# A nanobody against a Micromonospora nucleotidyl transferase domain

Our target is the polymerase nucleotidyl transferase domain-containing protein of Micromonospora sp. TSRI0369, possibly just one domain of it: MTISGMKRQRAALLVEQFLERLDQLQDEWPLRLVTEVCVFGSFARGAPEPADVDLDIEFDGTDWQFASERAQALSAGRDPHGDLRRPLVGRTRGCQLVYNMRARADFDLTLL

Our starting binder is this nanobody: QVQLVQSGGGLVQAGGSLRLSCAASVRLSLIYRMGWYRQAPGKQRELVADIRGRGSTNYADSGKGRFTISRDNAKNTVYLQMNRLKPEDTAVYYCHARRVINPSDGAWGQGTQVTVSS

Predicted complex (target, then binder):
């Protein structure tokens, strides 16, 4: 098996898998906190061979349970957004996730 | 293959309301964008409204404020509620489904006639 750059068709499949996982779990905590998902970067601009898929997850960060879990993860040296990331991408490579960037970004985000 | 079956349409007097329905043969997950288009005699097919899987909507100016698109994921169905209908709304209405990521040709419903009499 050869591992090389990502074809656009592969990148599109990663986004569709991400959306299917969100669809399946969106009524349950913590994914019910997600309000919007956007793509950005070279994939969003139409690159034929993006290095990865850049995704922005907009969610309600004021949720008390999430804030508590985030604080515990940070103190333990774990991913503070792991409760969102793991169910959406798991161990799949090729997705780069950022969180609540829509209001702060100085670059274009495409709403999914 | 996504198959779309439409219902609802018909003849209504100006000022009246109709609700169009569009049932899909597959689960309408977040990977599909759904929409309603219409085509009056002698005119090009035009967008009326579309809706993303998470409920974000977009409306053409001709029906904005009078038409509401919605989706019911439990029933795999998309609706177009049309209020305060005008004779100018007379057209064949088509449901459309396409993938959000790949904008190649999607699937079309069979069409339903809406006729608004004065």

We number each chain sequentially, without an antibody scheme. Every structure and binding change here is a computer prediction, with no laboratory measurement behind it.

The site centers on a target helix that mixes acidic Glu16, Glu20 and Asp23 with nonpolar Ala12, Val15, Leu19 and Leu22. Nearby lie the strand from Thr35 to Val37 and the terminal Leu111 and Leu112. The nanobody's CDR1 lies along the helix, CDR3 meets its early turns, and CDR2 reaches toward the strand and terminus. Throughout, swapped residues are the nanobody's, and the partners they touch are the target's.

## CDR1 on the acidic helix

We begin with L30W+I31R. Leu30 rests on target Leu19, Leu22 and Asp23, and Ile31 on Glu16, Leu19 and Glu20. Bottom line on this pair: improved predicted binding, so it becomes the running best. Trp30 stretches from the helix to target Gln26 and Val34 through Val37, while Arg31 forms a salt bridge with Asp23. Broader burial and matched charge could both contribute.

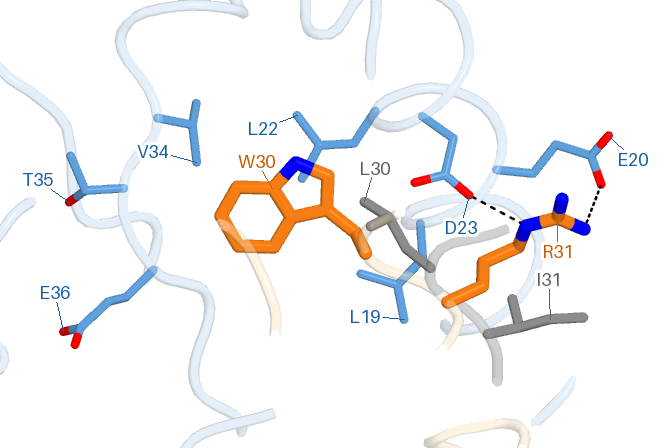
L30W+I31R beside target Leu19, Glu20, Asp23 and Val34, with old side chains gray, new ones orange and target residues blue. Dashes in these pictures mark polar contacts in a single prediction; some don't hold up in repeat predictions, and the text doesn't count them.

Next, W30L+R31K replaces that spanning ring and the arginine paired with Asp23. When these swaps enter the running best, predicted binding declines. Lys31 finds a salt bridge with target Glu20, but Leu30 touches only the helix. Positive charge at 31 apparently cannot make up for the lost reach.

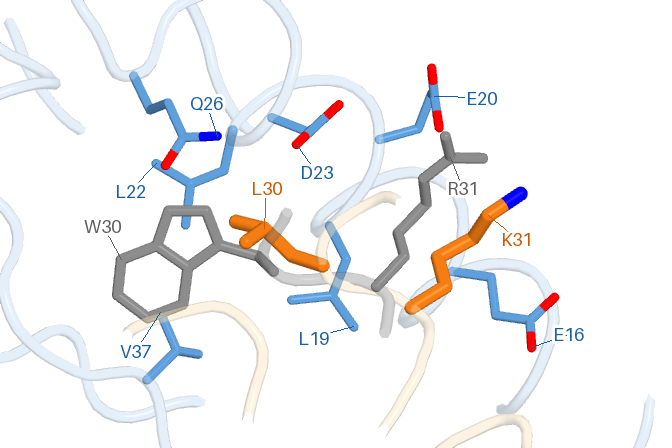
W30L+R31K among target Glu16, Leu19, Glu20, Asp23 and Val37.

## CDR2 and CDR3 on the flanks

Now consider R54I+V100I+N102E. Arg54 hydrogen-bonds to target Gln26 and leans on Thr35, Val100 touches Leu112, and Asn102 grazes Ala12. Scoring this variant suggests poorer binding. Both isoleucines keep the packing partners, and Glu102 makes no lasting contact. The lost hydrogen bond at 54 is a plausible cost.

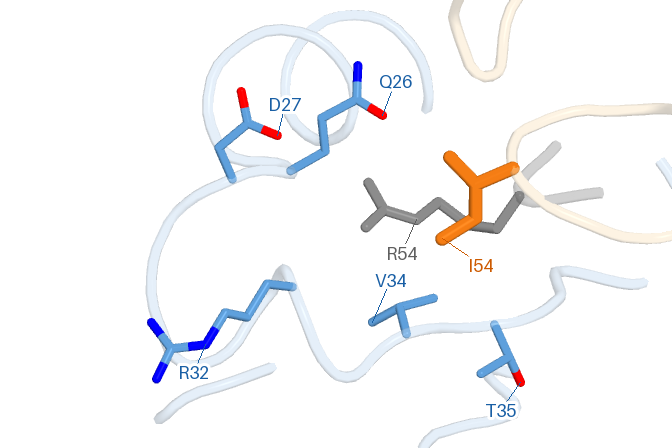
R54I near target Gln26, Arg32, Val34 and Thr35.

In S56N+I101V, we change a serine hydrogen-bonded to target Glu36 and an isoleucine lying against Ala12 and Val15. The bottom line is improved predicted binding, and we carry both swaps forward. The new residues keep the same partners, while nanobody Arg54 gains hydrogen bonds to the backbone of target Leu31 and Val34. Perhaps the loops settle more comfortably.

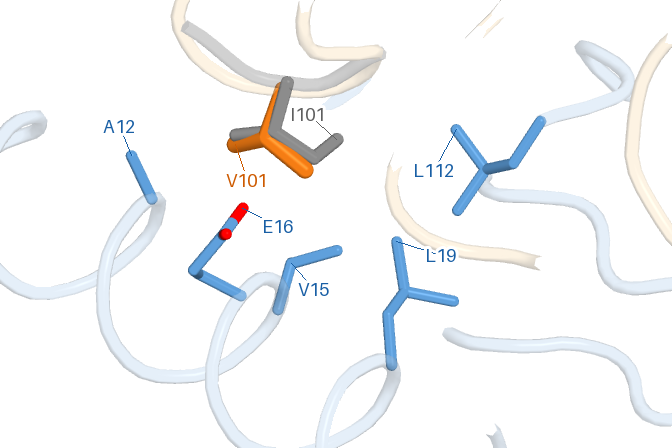
I101V with target Ala12, Val15, Glu16 and Leu19.

W30L+R31K+N56R replaces the ring spanning helix and strand, the arginine now paired with target Glu16, and the asparagine bonded to Glu36. With these introduced, modelled binding declines. Leu30 again falls short of the strand, and Lys31 pairs with Glu20. Arg56 gains a salt bridge to Glu36 but approaches the target's Arg102, whose like charge may offset it.

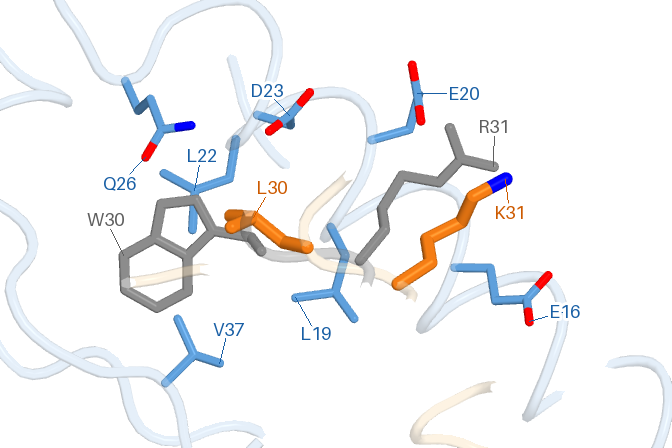
W30L+R31K against target Glu16, Glu20, Leu22, Gln26 and Val37.

Turn to R52Q+V100M. Both old residues contact target Leu112, and Arg52 also hydrogen-bonds to the backbone of Leu111. Scoring suggests much poorer binding. Both replacements still touch Leu112, but that hydrogen bond disappears, and nanobody Trp30 and Arg54 lose some contacts. A disturbance here may spread across the interface.

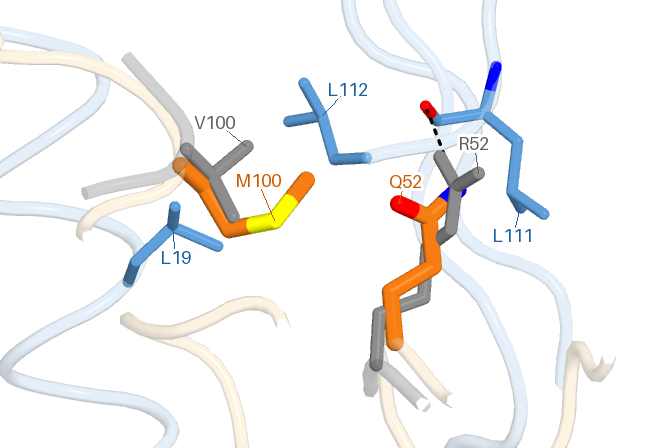
R52Q+V100M beside target Leu19, Leu111 and Leu112.

## Along the helix, from Asp27 to Ala12

R27K+W30D changes Arg27, which pairs with target Asp27 and bonds to the Asp23 backbone, along with the broadly packed Trp30. Bottom line: far poorer predicted binding. No reliable docked arrangement emerges, so we have no new contacts to read. An aspartate would probably be ill suited to nonpolar surface beside acidic Asp23.

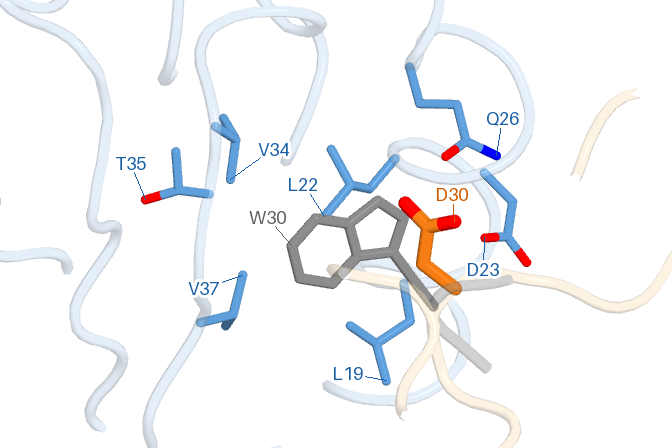
W30D, with the variant laid onto the earlier design's pose, near target Leu19, Leu22, Asp23 and Val37.

Then comes S29Q+R31G+V101K. Ser29 hydrogen-bonds to target Gln26, Arg31 pairs with Glu16, and Val101 covers Ala12 and Val15. When these go in, predicted binding falls sharply, and the nanobody's placement becomes uncertain. Removing a salt bridge and putting charge on a nonpolar patch are both possible causes.

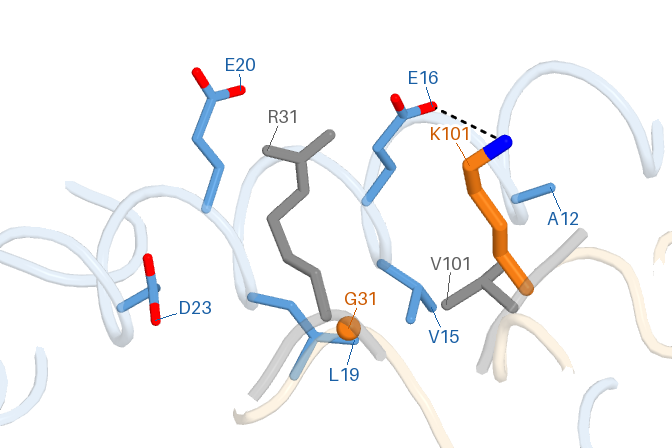
R31G+V101K with target Ala12, Val15, Glu16 and Asp23.

N56K+V101F alters the hydrogen bond to target Glu36 and that same cover over Ala12 and Val15. Scoring points to poorer binding. Lys56, like arginine before it, pairs with Glu36 but sits near target Arg102. Phe101 leaves Ala12 and touches Val15, Phe43 and Leu112. Repulsion or extra bulk could be responsible.

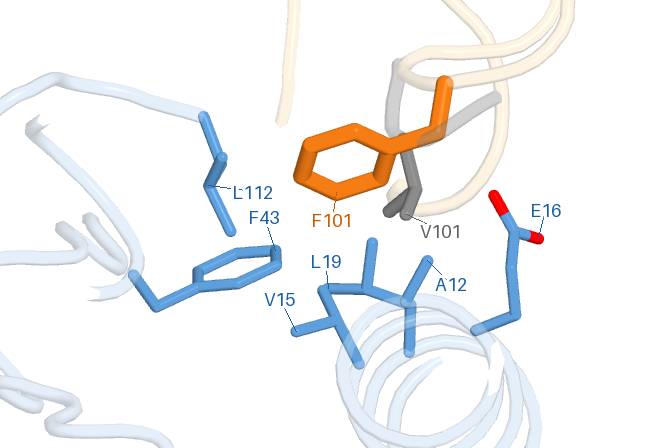
V101F among target Ala12, Val15, Phe43 and Leu112.

With S29Y+V101A+N102G, we replace the serine bonded to target Gln26, the valine on Ala12 and Val15, and the asparagine brushing Ala12. The bottom line is poorer predicted binding. Tyr29 trades its bond to Gln26 for packing and a backbone bond to Asp23, Ala101 keeps only Val15, and Gly102 skims Glu16. Alanine may cover too little.

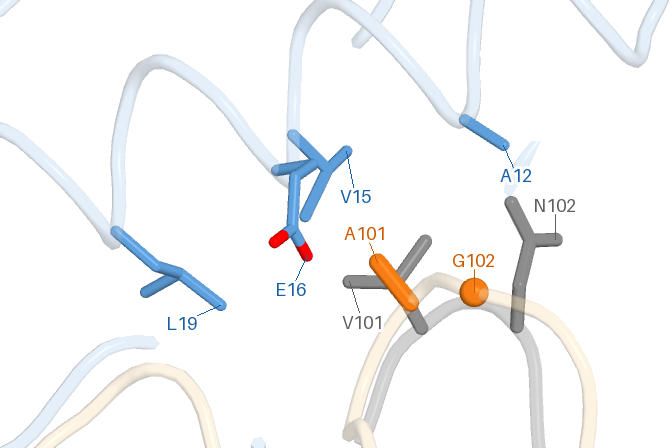
V101A+N102G beside target Ala12, Val15, Glu16 and Leu19.

V100I+V101T changes neighboring valines, the first on target Leu112 and the second on Ala12 and Val15. Once they are swapped, computed binding declines. Ile100 adds Leu19, and Thr101 leaves Ala12 but hydrogen-bonds to Glu16. The contacts do not clearly explain the loss, though burying a hydroxyl can be costly.

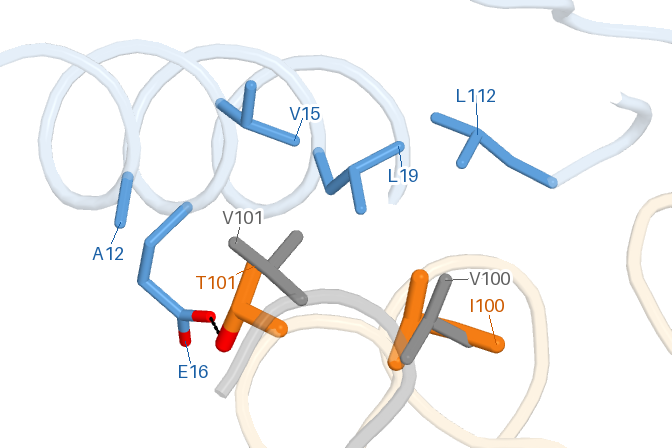
V100I+V101T with target Val15, Glu16, Leu19 and Leu112.

In R27T+W30T+N102V, the old residues supply the salt bridge to target Asp27, the packing across helix and strand, and a faint touch on Ala12. Scoring indicates far poorer binding, with no trustworthy pose. Threonine likely offers too little surface at 30, and it cannot form a salt bridge at 27.

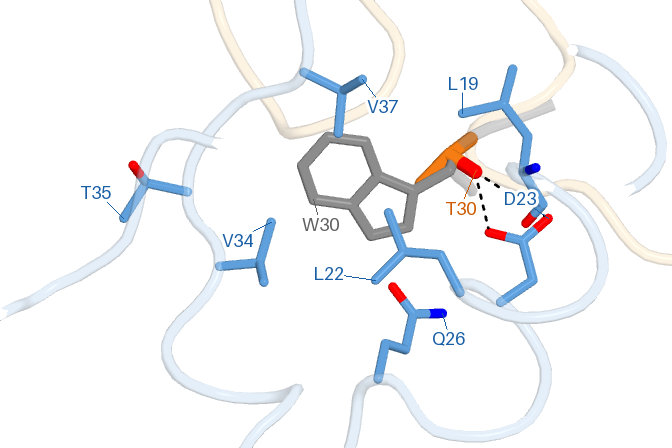
W30T near target Leu19, Leu22, Asp23, Val34 and Val37.

## The rim and center of the interface

Now take L28T+M34T+N102D. Leu28 and Met34 have no persistent target contact, and Asn102 only grazes Ala12. Bottom line: improved predicted binding, and this becomes the running best. Thr28 brushes target Asp23, while Thr34 and Asp102 make no stable contact. Nanobody Arg27 and Ser29 gain contacts with Asp23, so the effect may be indirect, through loop shape.

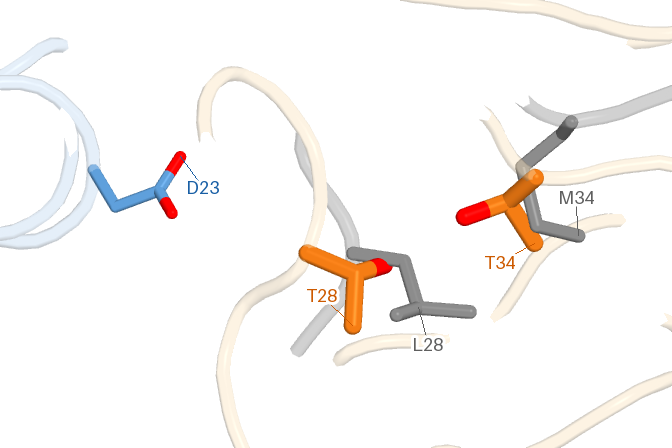
L28T+M34T shown with target Asp23.

S29I+N56Q replaces Ser29, hydrogen-bonded to target Gln26 and Asp23, and Asn56, now only lightly touching Glu36 and Leu111. With this pair introduced, predicted binding drops steeply, and no dependable complex forms. Losing the serine hydroxyl may matter, although we cannot separate the swaps.

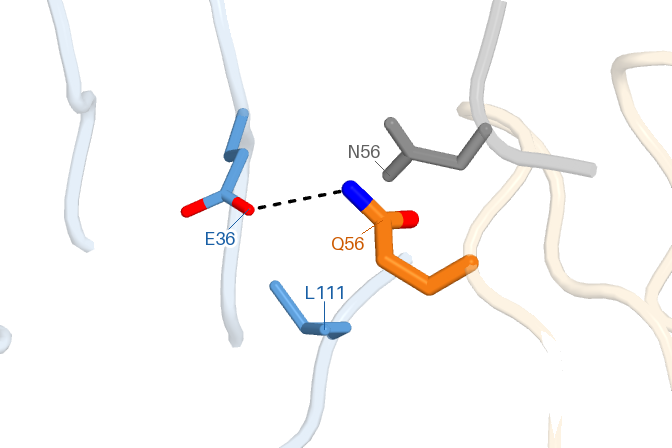
N56Q beside target Glu36 and Leu111.

W30K+R99K exchanges the ring spanning helix and strand, and an arginine paired with target Glu16. Scoring suggests much poorer binding. The nanobody shifts: Lys30 contacts only Asp23, through a salt bridge, and Lys99 loses its hold. Matching the helix's charge seems a poor substitute for broad packing.

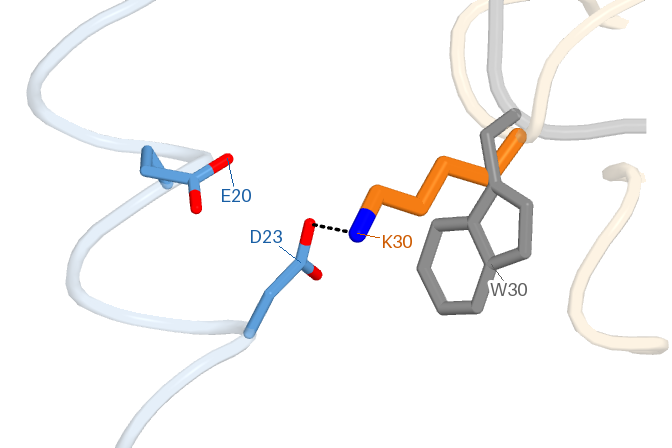
W30K near target Glu20 and Asp23, with the old binder laid onto the new pose.

In T28Y+V100G, Thr28 starts out skimming target Asp23, and Val100 sits against Leu19 and Leu112. The bottom line is far poorer predicted binding, without a convincing pose. Glycine would remove nonpolar packing and could loosen CDR3, while tyrosine might crowd CDR1.

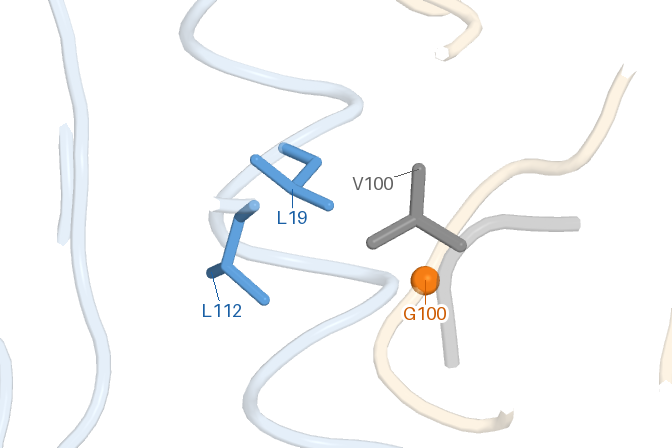
V100G with target Leu19 and Leu112.

W30F+G55V changes the tryptophan that packs from target Leu19 to Val37, and a glycine without a steady partner. When these are introduced, predicted binding holds about steady, and the running best stays. Phe30 gives up Leu19 and the hydrogen bond to Gln26 but still reaches the strand, while Val55 brushes Thr35. Aromatic reach appears to matter more than that bond.

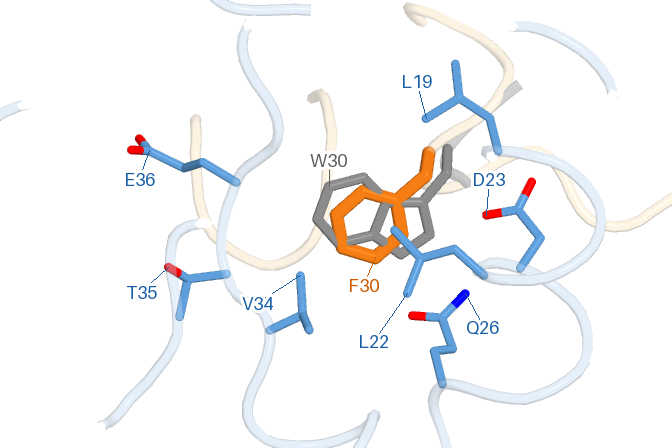
W30F among target Leu19, Leu22, Asp23, Gln26, Val34 and Thr35.

## What this target wants

The best design overall carries L28T+L30W+I31R+M34T+S56N+I101V+N102D: QVQLVQSGGGLVQAGGSLRLSCAASVRTSWRYRTGWYRQAPGKQRELVADIRGRGNTNYADSGKGRFTISRDNAKNTVYLQMNRLKPEDTAVYYCHARRVVDPSDGAWGQGTQVTVSS

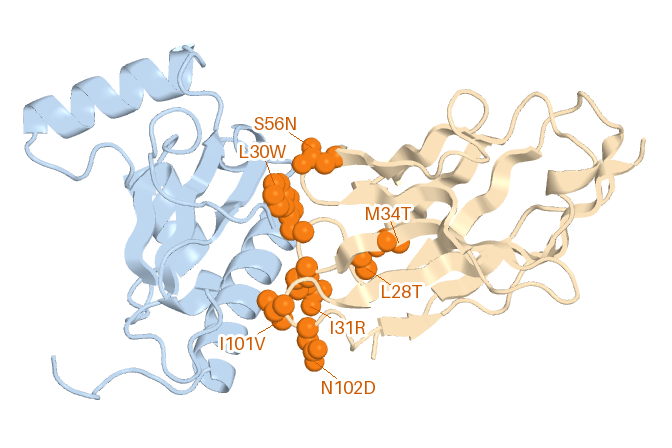
The final complex, with the target pale blue, the binder pale orange and side chains that differ from the start as orange spheres.

Its predicted binding is far better than the start's, though the modelled interface is only moderately confident. Because swaps always came in groups, our lessons about single positions are inferences.

The predictions favor a large aromatic at nanobody position 30, tryptophan or perhaps phenylalanine, spanning the target's helix and strand. Around it, they favor arginines at 27, 31 and 99, facing target Asp27, Asp23 and Glu16, and a small hydrogen-bonding serine at 29. In CDR2, they favor Arg54 bonding to the target backbone and Arg52 against the terminal leucines. In CDR3, they favor compact valines, with 100 on target Leu19 and Leu112 and 101 on Val15.

They argue against smaller aliphatic, polar or charged residues at nanobody position 30, against changing the size or polarity of those valines, and against positive charge at 56, near target Arg102.